Mutating a nanobody against an ACT domain-containing protein

An arginine sits at the end of a helix, with a lysine just before it and an aspartate just after. This charged corner belongs to our target, an ACT domain-containing protein from Pseudomonadota. Every structure and binding effect here is inferred by computation rather than observed.

The target sequence is: MSDCASFTVARFTVLAEAYPGLLSRVLEPFAKRDLTPDRLRAQREGEYLRVEIGLDAMPVEMLHLVAGNLGQIVGVLRVEAMEGRHIRLAA

The starting nanobody is: QVQLQESGGGLVQPGGSLRLSCAASGSTSSINLMGWYRQAPGKQRELVAAISRSGSPDYADSVKGRFTISRDNAKNTVYLQMNSLKPEDTAVYYCTAFSFREPKAYWGQGTQVTVSS

Numbering runs sequentially along each chain, without an antibody scheme. Our arginine is target R33, between K32 and D34, and the binder's CDR2 meets this corner, with salt bridges from D58 to target R33 and from R53 to target D34. Binder L33, Y37 and L47 lie against the target helix bearing E61, M62 and L65, while CDR3 covers loop residues including target F7 and P59. Each variant is made from the best design so far, the baseline, and compared with it.

We begin with A50Y in CDR2, which is predicted to be beneficial. The alanine hardly reaches target M62, whereas the tyrosine rests against E61, M62 and L65, so the ring probably fills spare room beside that helix. Binder Y94 also picks up a contact with target M1. A50Y is carried forward.

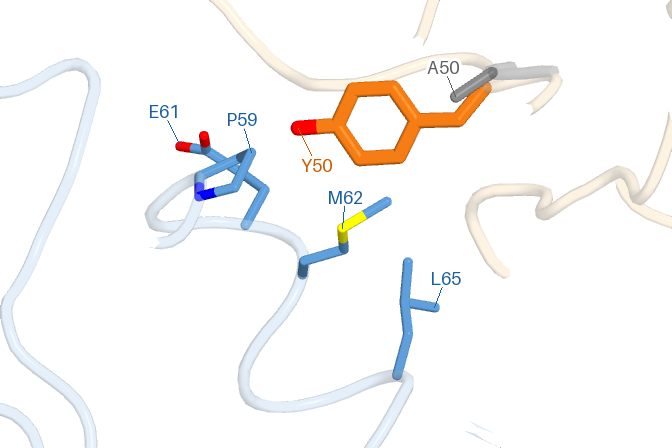
A50Y beside target P59, E61, M62 and L65, with the old side chain in gray, the new one in orange and target residues in blue. The close-ups each come from a single predicted structure, whose polar contacts are dashed; the text goes by what most predictions agree on, which may be fewer bonds.

N32D, in CDR1, is predicted to be strongly deleterious. The asparagine hydrogen-bonds to target D34, but the aspartate only grazes it, and binder R53 trades its salt bridge with D34 for a backbone hydrogen bond. The likely cause is that a hydrogen-bond donor has become a negative charge facing another.

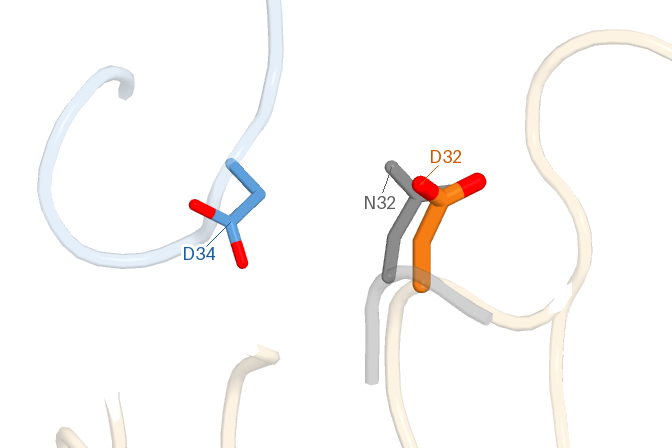
Binder mutation N32D with target D34.

In CDR3, F100M underperforms badly in silico. The phenylalanine lies against target F7, D34, L35 and P59, and with methionine the binder has no reliable placement. Both side chains are hydrophobic, so that property alone seems insufficient here.

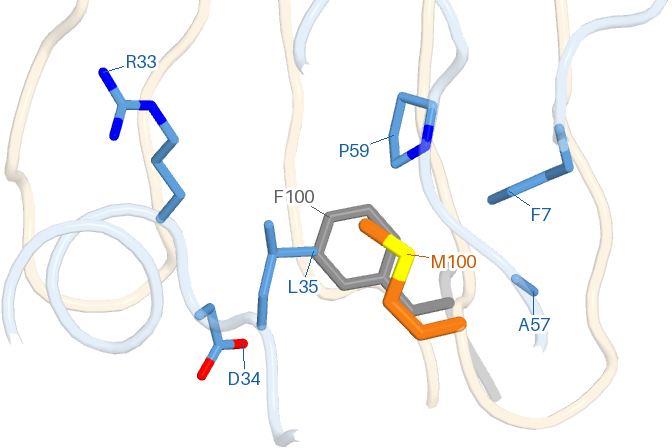
F100M among target F7, D34, L35 and P59.

The pair S52E+S56D is predicted to destabilize the complex severely. Binder S52 hydrogen-bonds to the backbone of target K32 and touches R33, while S56 leans on K32. Acids might look well matched to these basic neighbours, yet no convincing complex emerges. Losing the backbone bond may matter, though we cannot separate the two mutations.

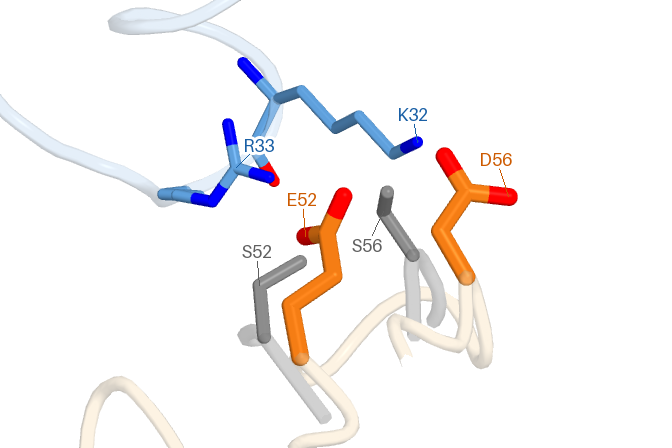
S52E+S56D next to target K32 and R33.

Next is L33K in CDR1, predicted to be very harmful. The leucine makes a nonpolar contact with target M62, and lysine leaves the binding mode uncertain. A charge is probably costly to bury against that methionine.

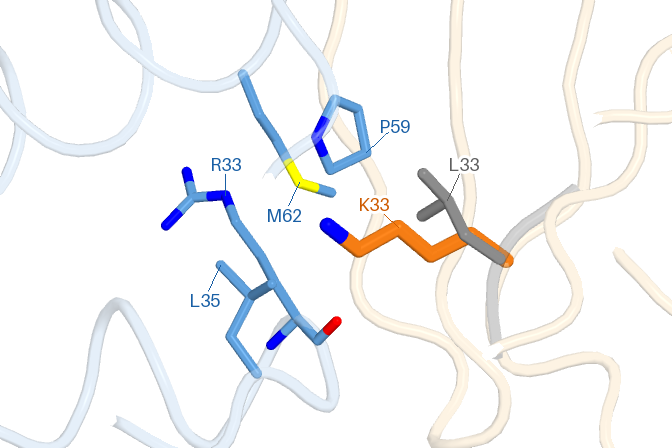
L33K laid onto the baseline pose, with target R33, L35, P59 and M62.

Y50N underperforms the baseline in silico. Where tyrosine spans target E61, M62 and L65, asparagine keeps no lasting contact, and the salt bridge from binder R53 to target D34 goes too. Taken with the original alanine, this suggests that position 50 needs bulk to reach the helix.

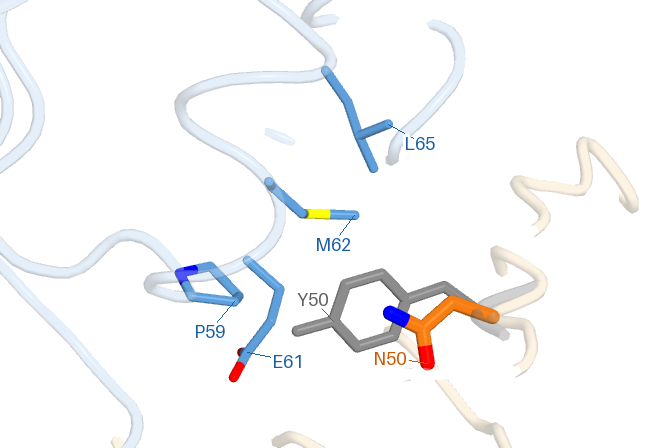
Y50N with target P59, E61, M62 and L65.

For S52R, the prediction is strongly deleterious. The serine's contacts with target K32 and R33 give way to a different pose, in which the arginine forms salt bridges with target E17 and E47. A long, positive side chain plausibly cannot fit the original spot, and new salt bridges elsewhere need not mean a better design.

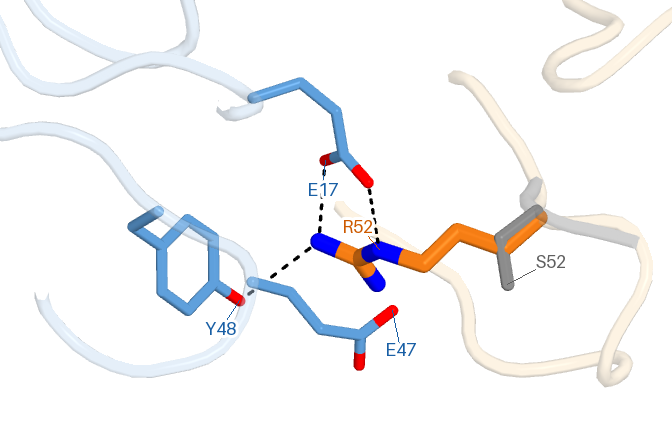
S52R with target E17, E47 and Y48, the old binder laid onto the new pose.

S56R is predicted to do considerable harm. The serine sits against target K32, and once it becomes arginine, the binder cannot be placed with confidence. Repulsion between the two positive side chains is a reasonable guess.

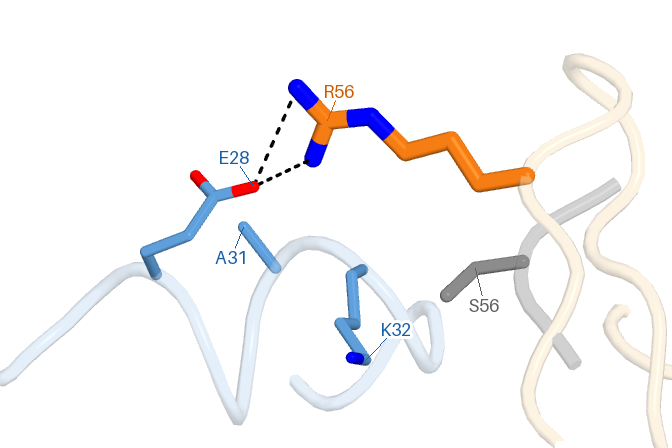
S56R near target E28, A31 and K32.

The CDR3 charge reversal K104E is predicted to destabilize the complex greatly. The lysine only brushes target F7, L89 and A91, yet the glutamate variant finds no dependable pose. Such faint contacts do not explain the result.

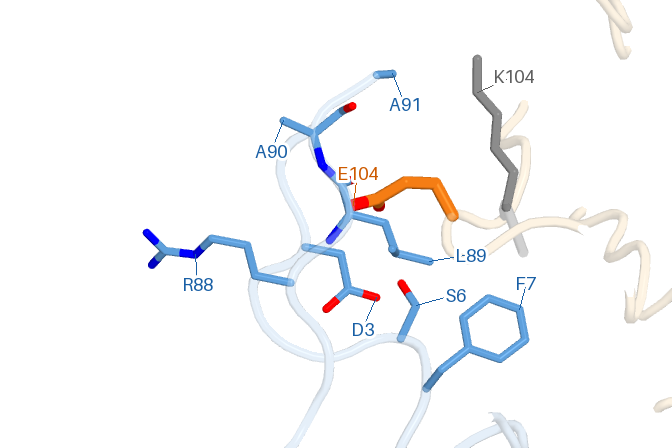
K104E laid onto the baseline pose, with target residues including F7, L89 and A91.

L33E+F100Y underperforms by a wide margin in silico. The baseline has leucine on target M62 and phenylalanine on the patch around F7 and P59; the variant has no well-defined interface. Trouble from a charge at binder position 33 would fit L33K, but the added hydroxyl at 100 could also contribute.

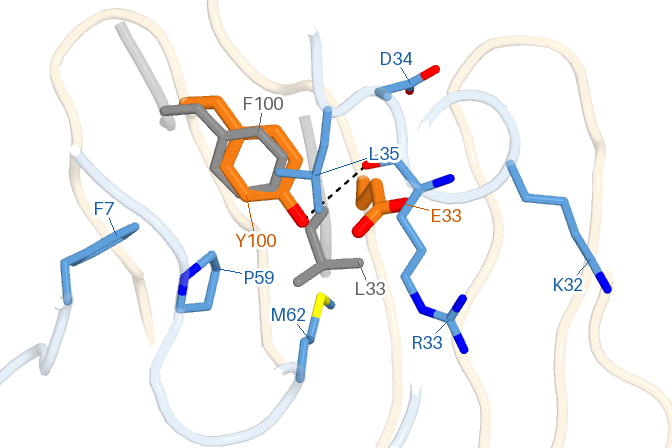
L33E+F100Y with target F7, D34, L35, P59 and M62.

Y50A+F100L is predicted to be highly deleterious. It removes one ring from the target's M62 helix and another from the loops around F7 and P59, and no trustworthy pose remains. We have already seen alanine trail tyrosine at 50, but the leucine's share is unknown.

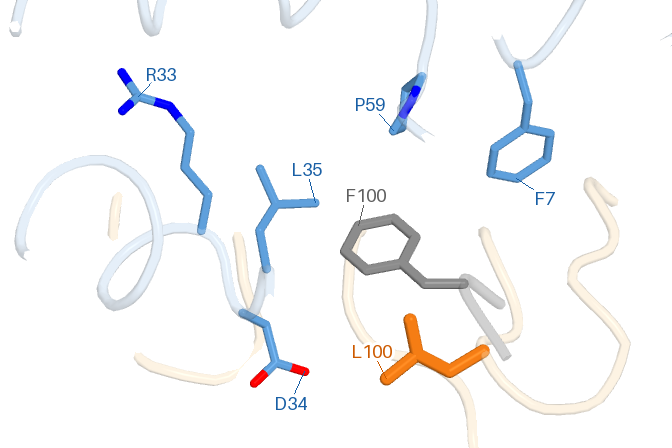
F100L from this pair, laid onto the baseline pose beside target F7, D34, L35 and P59.

With D58E+F98L, the predicted destabilization is large. Glutamate keeps the salt bridge to target R33 but loses the aspartate's contact with L65. Leucine merely skims target P59 and M62, where phenylalanine rests on F7 and P59. Binder L47 and Y50 also lose contacts along the helix, while R45 and W107 meet target C4. Preserving charge and hydrophobicity apparently does not preserve the fit.

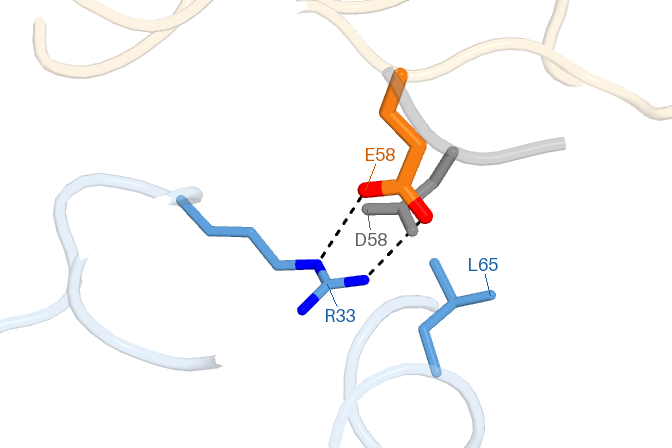
D58E from this pair, with target R33 and L65.

S56Y outperforms the baseline in silico. Serine simply touches target K32, whereas tyrosine hydrogen-bonds to it and lies against both K32 and R33. Lysine and arginine have long carbon stems, so a ring with a polar tip probably suits them without adding charge. The baseline now carries A50Y+S56Y.

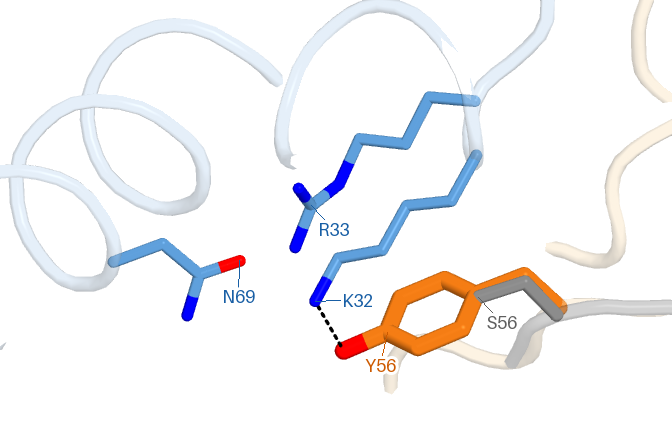
S56Y with target K32, R33 and N69.

D58G is predicted to be very harmful. Glycine replaces neither the salt bridge to target R33 nor the contact with L65. Binder L33 and Y50 now engage target R33, but Y50 leaves E61 and Y56 loses its hydrogen bond to K32. The aspartate may therefore help organize the surrounding interface.

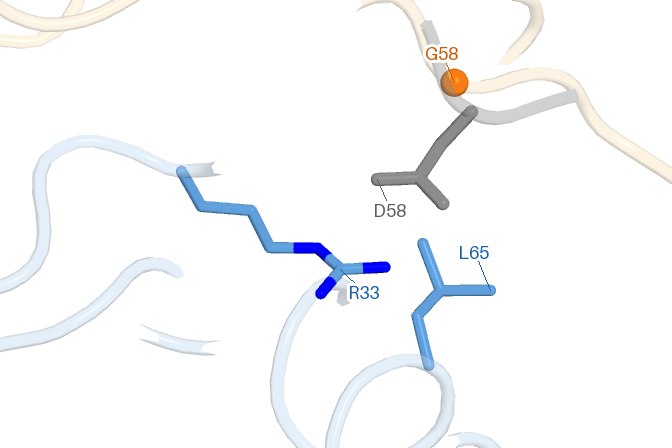
D58G beside target R33 and L65.

At the same position, D58F underperforms heavily in silico. A ring could in principle cover target L65, but it cannot form the aspartate's salt bridge with R33, and the binder's placement becomes unreliable. Bulk seems no substitute for the acid.

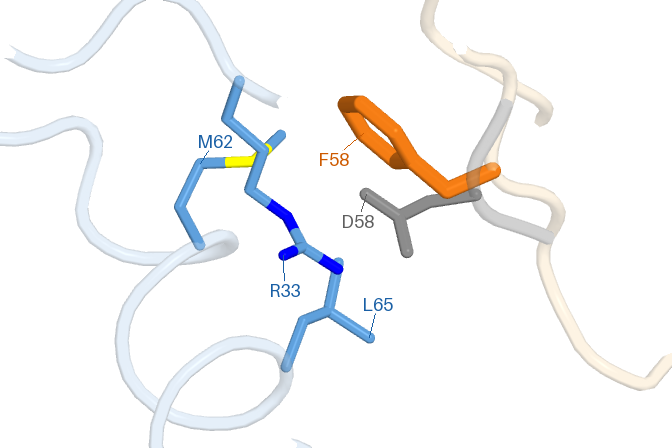
D58F with target R33, M62 and L65.

F100L+K104E is predicted to destabilize the complex sharply. Leucine retains contact with target F7, D34 and P59 but misses L35, and residue 104 stays at the fringe. Binder N32 also lets go of target D34, and Y50 of E61. Since K104E alone fares poorly on the previous baseline, we cannot pin this on the leucine.

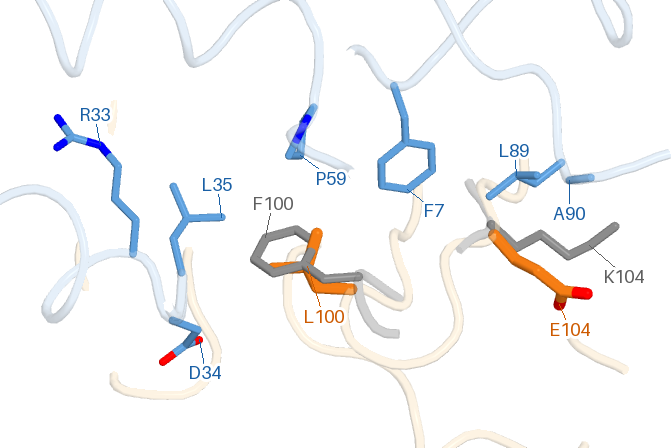
F100L+K104E with target F7, D34, L35, P59 and L89.

F100Q+A105T is predicted to stabilize the complex. Glutamine gives up the ring's contacts with target F7, D34 and P59, lying instead along L35 and T36 and hydrogen-bonding to the T36 backbone. Threonine touches and hydrogen-bonds to target S6, which alanine scarcely reaches. Elsewhere, binder N32 gains a bond to the backbone of target D34, binder L33 adds target R33 and P59, and Y50 loses E61 and L65. The new hydrogen bonds may outweigh the lost packing, though neither mutation can be credited alone. Both are kept.

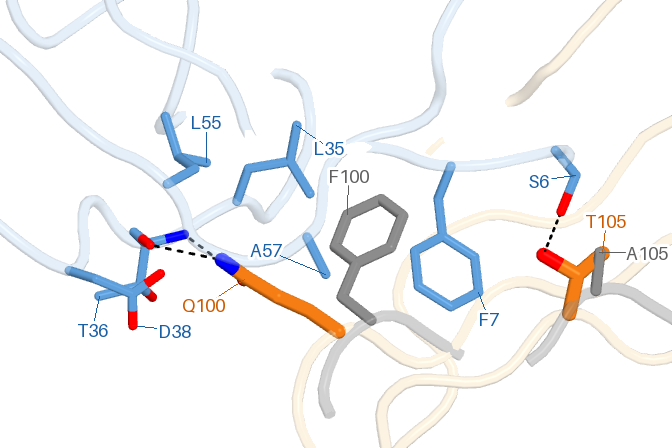
F100Q+A105T with target S6, F7, L35 and T36.

S52D+D58Y is predicted to be severely deleterious. It replaces both the serine that bonds to the backbone of target K32 and the aspartate that pairs with R33, leaving no credible pose. Either loss could be responsible, given the earlier variants at these positions.

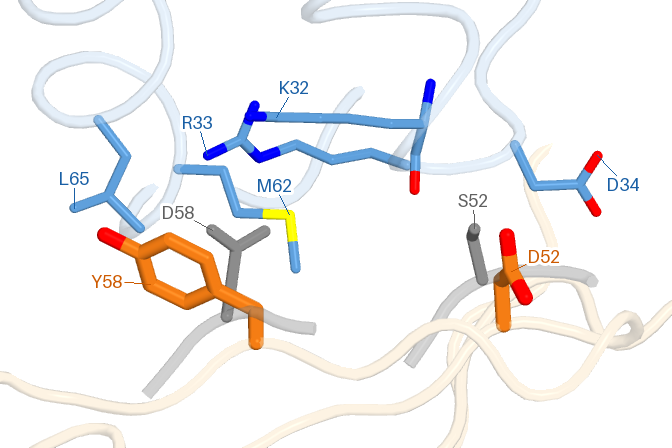
S52D+D58Y with target K32, R33, D34, M62 and L65.

The best design overall is A50Y+S56Y+F100Q+A105T, which far outperforms the starting nanobody in silico and has a confidently predicted interface.

Its sequence is: QVQLQESGGGLVQPGGSLRLSCAASGSTSSINLMGWYRQAPGKQRELVAYISRSGYPDYADSVKGRFTISRDNAKNTVYLQMNSLKPEDTAVYYCTAFSQREPKTYWGQGTQVTVSS

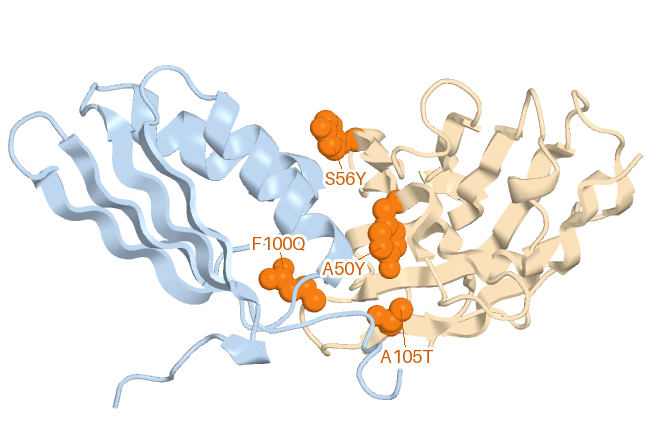
The whole final complex, with the target in pale blue, the binder in pale orange and the side chains that differ from the start as orange spheres.

So what does this target want from a binder? At its charged corner, the predictions favor an aspartate at binder position 58 to pair with target R33, a small serine at 52 to bond to the K32 backbone, and a tyrosine at 56 to lie along both basic side chains. Target D34 is served by the neutral amide of binder N32 and the positive charge of R53.

Around target P59 and M62, they favor a nonpolar leucine at binder position 33 and a large ring at 50, with framework Y37 and L47 against target E61. In CDR3, F98 and P103 cover target F7 and A57, while the uncharged polar pair Q100 and T105 supplies hydrogen bonds to the target's T36 backbone and S6.

On the binder, the predictions argue against an acid at 32, a charge at 33, 52 or 56, a small residue at 50, and giving up the aspartate at 58. Methionine at 100 and glutamate at 104 are also disfavored, for less evident reasons. Even beside such a charged site, the mutations predicted to help are all uncharged side chains that add close packing or a well-placed hydrogen bond.